# Fitting a nanobody to a helical face of sigma-70

The starting design is a nanobody of 115 residues that rests against the helices of its target, RNA polymerase subunit sigma-70 from Bacteroidaceae. Nothing here has been tested at the bench: the structures and all effects on binding are computed predictions.

Target sequence: MKDLTNTSNELVAQIFADYHQSVFFYIYKKIGEKEDAEDLVQDAYLRLLEYRTMLRPDTVKYFLFTIVRNLVSDYFRHLYRKQEASVYLEECGQAQQAVAADTRAVVRDLQKQELMRVKCLPCQRRKIYVMNRFEGKTSADIATELNLSQRTVENHLFISRKEVRNYMKQCI

Starting nanobody: QVQLQESGGGLVQPGGSLRLSCAASGSDFSRYLVGWYRQPPGKQREWVATIFSNGTTIYADSVKGRFAISRDNAKNTVYLQMNDLKPEDTAVYYCNAHRSSSNSWGQGTQVTVSS

Backbone model:
């Protein structure tokens, strides 16, 4: 984009184009329901629009993911109030089942295969991998944000990278 | 997987109007986020307008008040009504549909505004 001082609407449109997949992956990892995750992606950008006068190019990514985290939290609060859904919070198995069928049917892209394997990671390790790989955060940033030691974060990254790499070799 | 086909472009004089259509096949279009983009001669593609699955719309400042995006989910079609056209609106117009990791583009339709 040639004009880096674009309007707030254009900043939102650009952030959507750049981060749509990362936002979808983050949400889907957490909630395990593909269609609900798709809807929350759109809700995140609609919510971002409500704050468009506050958006700056250098902070909009972090603002977006703050909105995303709040939407995921709200999603589980609504599920919890519907009685039966509360026991499924943070369950990795449902994410695998819902995603595996669609991914194999739709796309054979290596990026899609990476996402498929990442959804099988244990929840904290998956969160750390996504924050580093797709959100571009350093081990130090992740450690601060999650209230963990940097060594703990690096160990999770080491293990998760190994597991994802091994899976990706089988796809090639 | 969604296949998009734009139509409705053409030659029009300044101040005129056109309505572009983006028809989809292959998937339920109602849940897609759909955008219109344009590529002016010799320039990079630029964003024009977006309509979300819930019907909310946003516009680039250059077209706000002159263009209106809408959708007809029964026909799997998104429209761009372009009013008060100006020479700077001359471009190839593309529609784009997003769902999950799916990112589909149409082939484009030419809009030329000249006196």
């Amino acid at each position: 984009m040639k004009d880096l001082t674009n309007t707030s609407n254009e900043l939102v449109a650009q952030i959507f184009a750049d981060y749509h997949q990362s936002v979808f992956f983050y949400i889907y990892k957490k909630i395990g329901e593909k269609e609900d995750a798709e809807d929350l992606v759109q809700d995140a950008y609609l919510r971002l629009l409500e704050y468009r006068t506050m958006l700056r190019p250098d902070t909009v990514k972090y603002f977006l993911f703050t909105i995303v985290r709040n939407l995921v939290s709200d999603y589980f609060r609504h599920l919890y109030r519907k009685q039966e859904a509360s026991v499924y919070l943070e369950e990795c198995g449902q994410a695998q089942q819902a995603v595996a069928a669609d991914t194999r049917a739709v796309v054979r892209d290596l990026q899609k295969q990476e996402l498929m394997r990442v959804k099988c990671l244990p929840c904290q390790r998956r969160k750390i991998y996504v924050m580093n790989r797709f959100e571009g955060k350093t081990s130090a940033d992740i450690a601060t944000e999650l209230n963990l030691s940097q060594r703990t974060v690096e160990n999770h990254l080491f293990i998760s990278r190994k597991e994802v790499r091994n899976y990706m070799k089988q796809c090639i | 997987q969604v296949q998009l086909q734009e139509s409705g472009g053409g030659l029009v004089q300044p101040g005129g109007s056109l309505r572009l259509s983006c028809a989809a096949s292959g998937s339920d279009f109602s849940r897609y986020l759909v955008g219109w983009y344009r590529q002016p001669p010799g320039k990079q593609r630029e964003w024009v307008a977006t309509i979300f699955s819930n019907g909310t719309t946003i516009y680039a400042d250059s077209v706000k008040g002159r263009f209106a995006i809408s959708r007809d989910n029964a026909k799997n079609t998104v429209y761009l009504q372009m009013n008060d056209l100006k020479p700077e609106d001359t471009a190839v117009y593309y529609c784009n549909a997003h769902r999950s990791s799916s990112n589909s583009w149409g082939q484009g339709t030419q809009v030329t505004v000249s006196s």

Residues are numbered sequentially along each chain, without an antibody numbering scheme.

All three binding loops take part. From CDR1 and CDR3, binder Arg31 and Arg99 form salt bridges with target Glu35 and Asp39, and binder Ser100 hydrogen-bonds to target Glu38. In CDR2, binder Phe52 lies against target Tyr45, Leu46 and Leu49, while binder Ser53 hydrogen-bonds to target Gln42. The framework contributes too, with its Trp47 covering target Asn9, Glu10 and Ala13.

Each variant carries substitutions in the nanobody and is compared with the design it is made from, the best so far, called the incumbent.

## CDR3 and the neighbouring loops

What does p.His98Gln/p.Asn103Asp do in CDR3?

Result: Predicted affinity rises, and this variant becomes the incumbent. Binder His98 leans on target Phe16, whereas Gln98 meets target His20. Binder Asn103 has no stable partner, and its replacement Asp103 just grazes target Gln21. Nearby, binder Ser101 gains a backbone hydrogen bond to target Gln21 as binder Ser100 loses its backbone bond to target Glu38. The loop seems to settle toward the target's His20 and Gln21, though neither substitution can be credited alone.

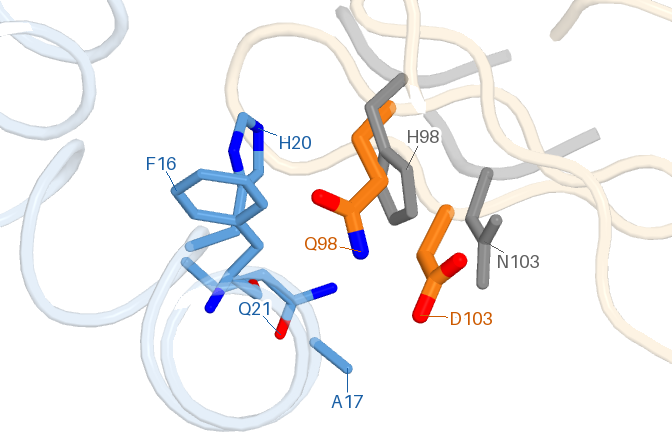
Binder substitutions p.His98Gln/p.Asn103Asp, with old side chains in gray, new ones in orange, and target Phe16, His20 and Gln21 in blue. Throughout, dashed lines are the polar contacts of just the one model drawn; the text follows the consensus of the predictions, so the two can differ.

How does p.Arg31Lys/p.Ile58Val, in CDR1 and CDR2, compare?

Result: Predicted affinity is about level, so the incumbent stays. Binder Lys31 keeps the backbone hydrogen bond to target Gln42 but lacks the arginine's salt bridge with target Asp39. Shortening binder Ile58 to valine preserves contact with target Leu49 and exchanges target Phe16 for Asn9. Both positions appear to have some latitude, unless opposing effects cancel.

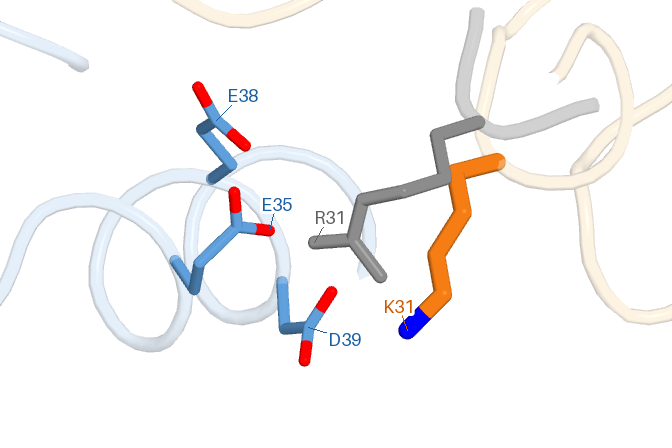
The binder's p.Arg31Lys substitution beside target Glu35, Glu38 and Asp39.

What happens with p.Ser53Asp/p.Arg99Leu, in CDR2 and CDR3?

Result: Predicted affinity falls sharply, and the variant is dropped. In the incumbent, binder Ser53 hydrogen-bonds to target Gln42 and binder Arg99 forms a salt bridge with target Glu38. The variant cannot be placed reliably on the target, so its contacts are unknown. Adding a negative charge while removing a positive one plausibly suits this acidic surface poorly.

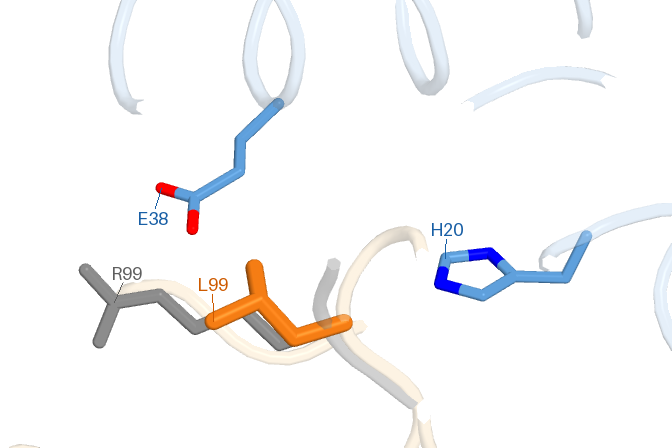
The binder's p.Arg99Leu substitution, overlaid on the incumbent's pose, near target His20 and Glu38.

What if p.Arg99Gln/p.Ser100Lys moves the positive charge one step along CDR3?

Result: Predicted affinity falls, leaving the incumbent in place. Binder Gln99 only brushes target His20 and Glu38, without the arginine's salt bridge. Binder Lys100 still touches target Phe24, but it gives up the serine's hydrogen bonds to target His20 and Glu38 and lies against target Lys34. The charge has moved from an attractive neighbour to a repulsive one, which may explain the loss.

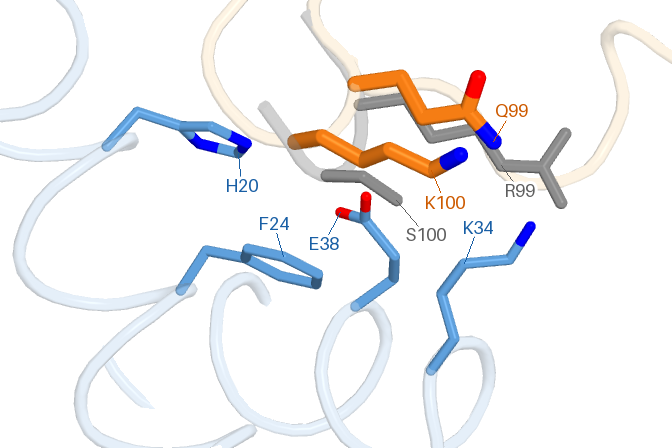
Binder substitutions p.Arg99Gln/p.Ser100Lys among target His20, Phe24, Lys34 and Glu38.

## CDR2 and the target's acidic helix

How does CDR2 respond to p.Asn54Arg/p.Ile58Val?

Result: Predicted affinity rises, and both substitutions pass into a new incumbent. Binder Asn54 hardly reaches target Leu46, but the longer, positively charged Arg54 forms a salt bridge with target Asp43. Binder Val58 stays on target Leu49 and lets go of target Phe16. Elsewhere, binder Asp61 comes near the like-charged target Glu10. The new salt bridge is a plausible source of the gain, although no variant tests it alone.

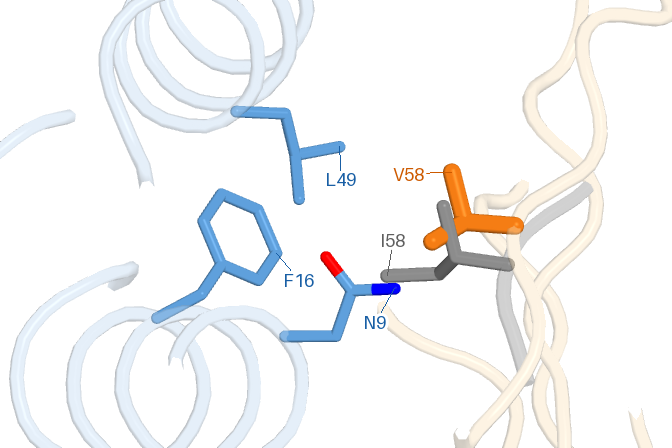
The binder's p.Ile58Val substitution with target Asn9, Phe16 and Leu49.

What is the effect of p.Arg54Tyr/p.Arg99Val?

Result: There is a large fall in predicted affinity, and the incumbent stands. Its Arg54 pairs with target Asp43, and its Arg99 with target Glu35 and Glu38. Neither tyrosine nor valine can supply that charge. No dependable bound arrangement emerges for the variant, so the lost ion pairs are an inferred cause.

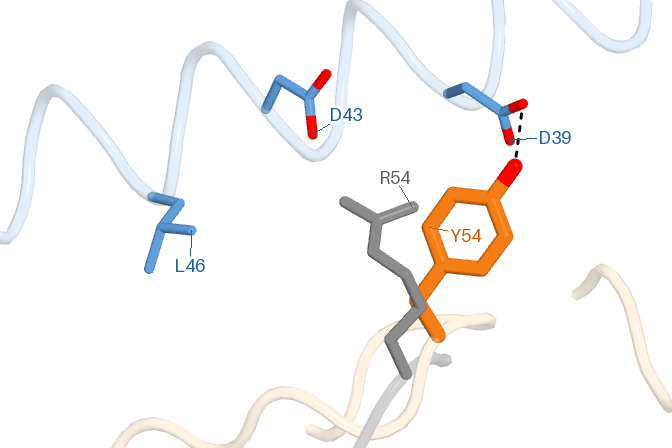
The binder's p.Arg54Tyr substitution near target Asp39, Asp43 and Leu46.

Where does p.Phe52Leu/p.Ser100Asn lead?

Result: Predicted affinity falls steeply, and neither substitution is kept. In the incumbent, binder Phe52 nestles among target Gln42, Tyr45, Leu46 and Leu49, while binder Ser100 touches target Phe24 and hydrogen-bonds to target Glu38. Leucine removes the flat aromatic ring, and asparagine adds bulk to CDR3. Either could disturb the fit, but the variant's position is too uncertain to tell.

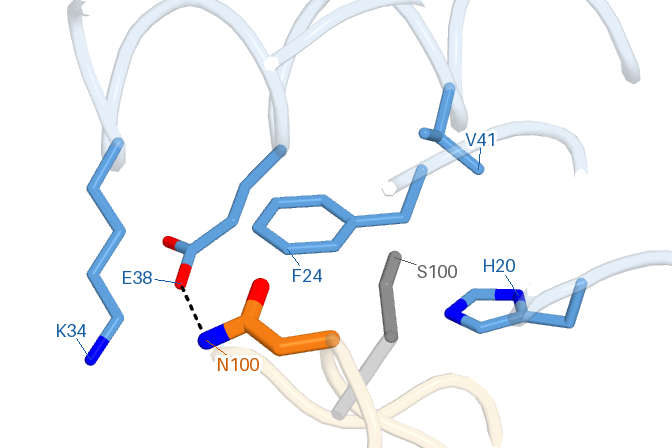
The binder's p.Ser100Asn substitution with target His20, Phe24, Lys34, Glu38 and Val41.

What comes of p.Arg31Gly/p.Ser53Lys, which shifts a positive charge from CDR1 to CDR2?

Result: Predicted affinity is essentially unchanged, and the incumbent remains. Binder Gly31 loses the arginine's salt bridges with target Glu35 and Asp39. Binder Lys53 picks up target Asp39 while giving up the serine's side-chain hydrogen bond to target Gln42. Both positions keep their backbone bonds to that glutamine. The new charge may compensate for the old one, or these side chains may simply matter little.

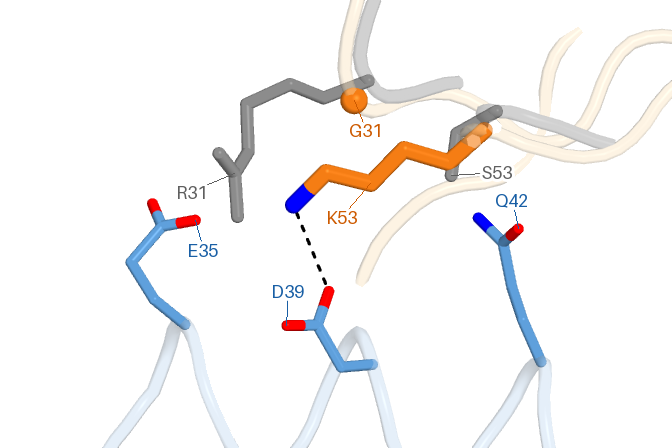
Binder substitutions p.Arg31Gly/p.Ser53Lys facing target Glu35, Asp39 and Gln42.

## Around target Tyr45 and Phe24

How does p.Phe52Leu/p.Arg54Val fare in CDR2?

Result: Predicted affinity falls far below that of the incumbent, which is retained. Binder Leu52 still meets target Tyr45 and Leu46 but misses target Gln42 and Leu49, which the phenylalanine reaches. Binder Val54 merely skims target Gln42 and Leu46, and the salt bridge with target Asp43 is gone. Thinner packing and the missing charge may both contribute.

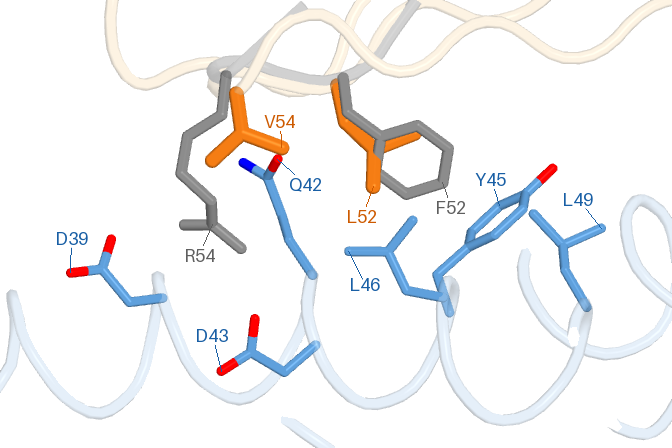
Binder substitutions p.Phe52Leu/p.Arg54Val beside target Gln42, Asp43, Tyr45, Leu46 and Leu49.

What about the aromatic pair p.Phe52Trp/p.Arg99Phe?

Result: The variant is set aside after a large fall in predicted affinity. It has no trustworthy placement from which to read contacts. Tryptophan may be too large for the site that binder Phe52 fills beside target Tyr45 and Leu46. At binder position 99, phenylalanine cannot reproduce the arginine's salt bridges with target Glu35 and Glu38.

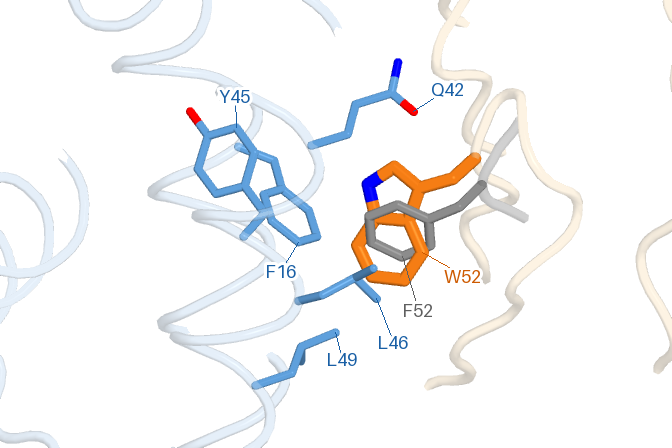
The binder's p.Phe52Trp substitution among target Phe16, Gln42, Tyr45, Leu46 and Leu49.

What follows when p.Tyr32Arg/p.Ser100Arg adds arginines to CDR1 and CDR3?

Result: Predicted affinity falls markedly, so the incumbent carries on. Binder position 32 makes only glancing contact with target Gln42 before and after. Binder Arg100 gains a salt bridge with target Glu35 and lies against target Phe24 and Lys34, but lacks the serine's side-chain hydrogen bond to target Glu38. Binder Arg99 also loses its salt bridge with that glutamate. The new ion pair appears to come at the expense of existing ones.

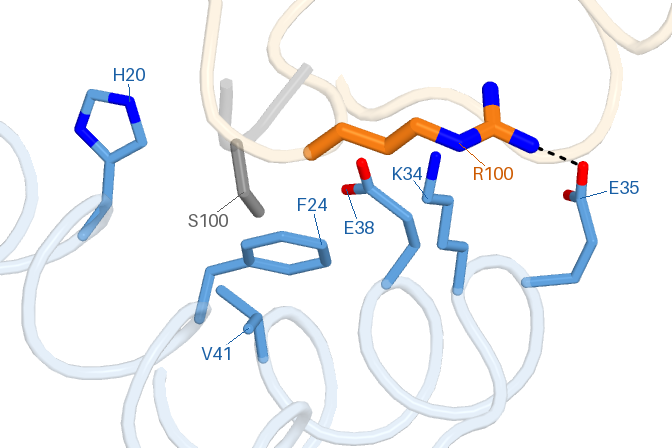
The binder's p.Ser100Arg substitution with target Phe24, Lys34, Glu35 and Glu38.

Does p.Phe52Tyr/p.Arg54Gln change the picture in CDR2?

Result: Predicted affinity falls a long way, and the substitutions are discarded. Binder Tyr52 retains the ring's contacts with target Gln42, Tyr45 and Leu46 but loses target Leu49. Binder Gln54 touches target Leu46 and offers target Asp43 a neutral hydrogen bond in place of a salt bridge. These modest differences suggest that the exact ring, the charge, or both are important.

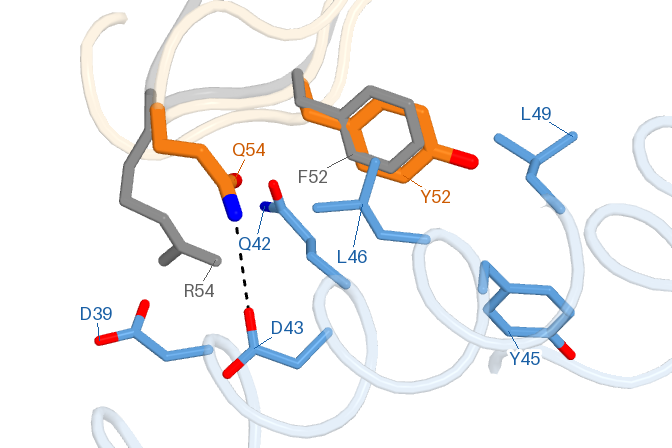
Binder substitutions p.Phe52Tyr/p.Arg54Gln next to target Gln42, Asp43, Tyr45, Leu46 and Leu49.

## CDR3 between target His20 and Glu38

What if arginine and serine trade places in p.Arg54Ser/p.Ser100Arg?

Result: The incumbent stays, because predicted affinity falls heavily. Binder Ser54 loses the salt bridge with target Asp43 and scarcely meets target Leu46. Binder Arg100 pairs with target Glu35 and keeps the backbone hydrogen bond to target Glu38, though the serine's side-chain bond disappears. Binder Asp61 loses both its backbone bond and its like-charge encounter with target Glu10. Net charge is unchanged, so where the charge sits seems to matter.

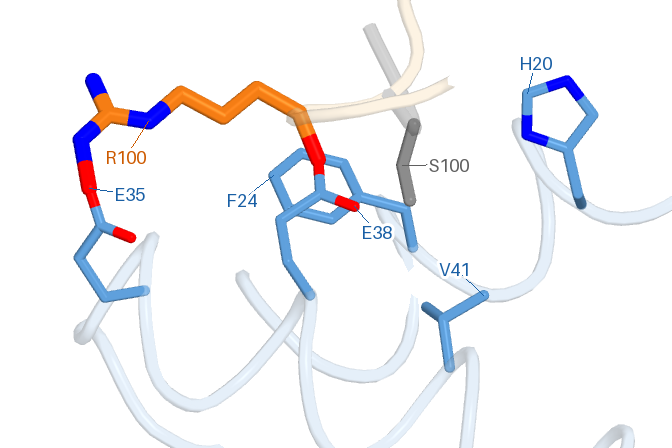
The binder's p.Ser100Arg substitution near target His20, Phe24, Glu35 and Glu38.

How does CDR3 take p.Gln98Leu/p.Ser100Gly?

Result: Predicted affinity rises, making this variant the incumbent. Binder Leu98 keeps the glutamine's contact with target His20 and adds target Phe16, a natural partner for a nonpolar side chain. Binder Gly100 gives up the serine's contacts with target Phe24 and Glu38 and makes a backbone hydrogen bond to target His20, while binder Ser101 now rests on target Phe24. Binder Arg99 loses its salt bridge with target Glu35, and binder Asp61 its backbone bond to target Glu10. Better nonpolar contact and a more pliable loop may together outweigh those losses.

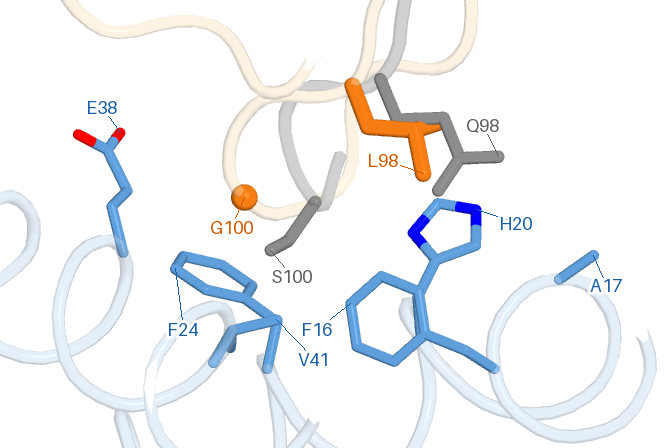
Binder substitutions p.Gln98Leu/p.Ser100Gly with target Phe16, His20, Phe24 and Glu38.

What does p.Leu98Ile/p.Gly100Arg do at the same positions?

Result: Predicted affinity falls, and the variant is not carried forward. Binder Ile98 touches target Phe16 and His20, as leucine does. Binder Arg100 forms a salt bridge with target Glu38, but it loses the backbone bond to target His20 and approaches the positive target Lys34. It also contacts target Phe24, which binder Ser101 no longer does. A long, charged side chain may cost more here than its salt bridge returns, though isoleucine's different branching could also play a part.

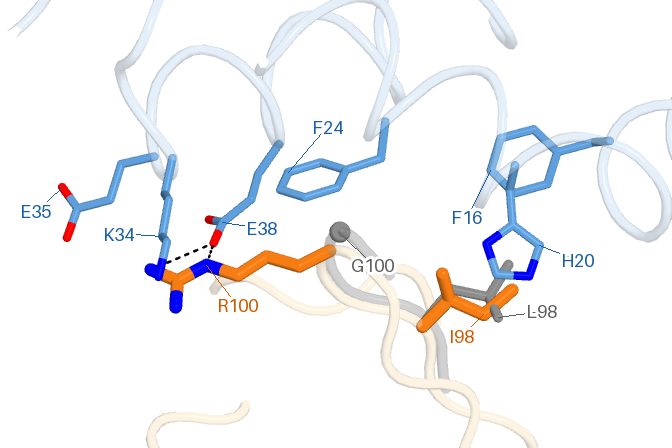
Binder substitutions p.Leu98Ile/p.Gly100Arg among target Phe16, His20, Phe24, Lys34 and Glu38.

## The whole interface

The best design overall is p.Asn54Arg/p.Ile58Val/p.His98Leu/p.Ser100Gly/p.Asn103Asp, written relative to the starting nanobody. Its predicted affinity is far higher than at the start, and its interface is modelled with confidence.

Final nanobody: QVQLQESGGGLVQPGGSLRLSCAASGSDFSRYLVGWYRQPPGKQREWVATIFSRGTTVYADSVKGRFAISRDNAKNTVYLQMNDLKPEDTAVYYCNALRGSSDSWGQGTQVTVSS

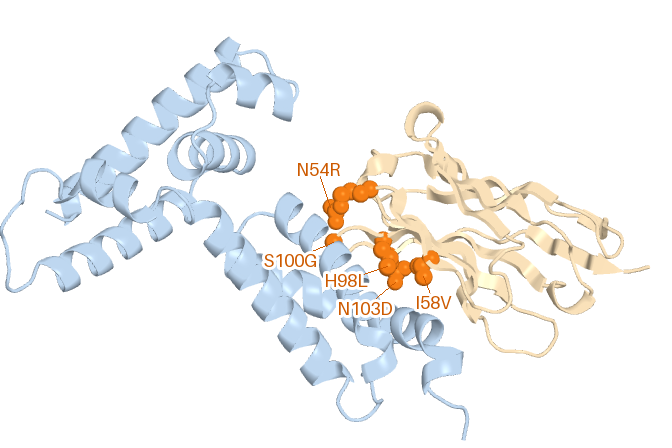
The final complex, with the target in pale blue, the binder in pale orange, and side chains that differ from the start as orange spheres.

What does this target want from a binder? Every variant pairs two substitutions, so preferences at single positions are inferences.

In CDR2, the predictions favor phenylalanine at binder position 52, against target Gln42, Tyr45, Leu46 and Leu49, and arginine at binder position 54, reaching target Asp43. In CDR3, they favor a nonpolar binder Leu98 against target Phe16 and His20, and a positive binder Arg99 beside target Glu38. Binder position 100 does best when small, with glycine in the best design, where binder Ser101 meets target Gln21, Phe24 and Phe25 and binder Asp103 touches target His20.

Binder Leu33, Trp47, Thr56 and Tyr59 support the interface at both start and finish, but alternatives are untested. Binder positions 31, 53 and 58 look more accommodating, and the tolerated changes preserve backbone hydrogen bonds to target Gln42 and contact with target Leu49.

The predictions argue against leucine, tyrosine or tryptophan in place of binder Phe52, against uncharged replacements for binder Arg54 or Arg99, and against lysine or arginine at binder position 100. Although this face of the target is rich in acidic residues, they favor positive charge where it can reach a carboxylate and leave the neighbouring contacts intact.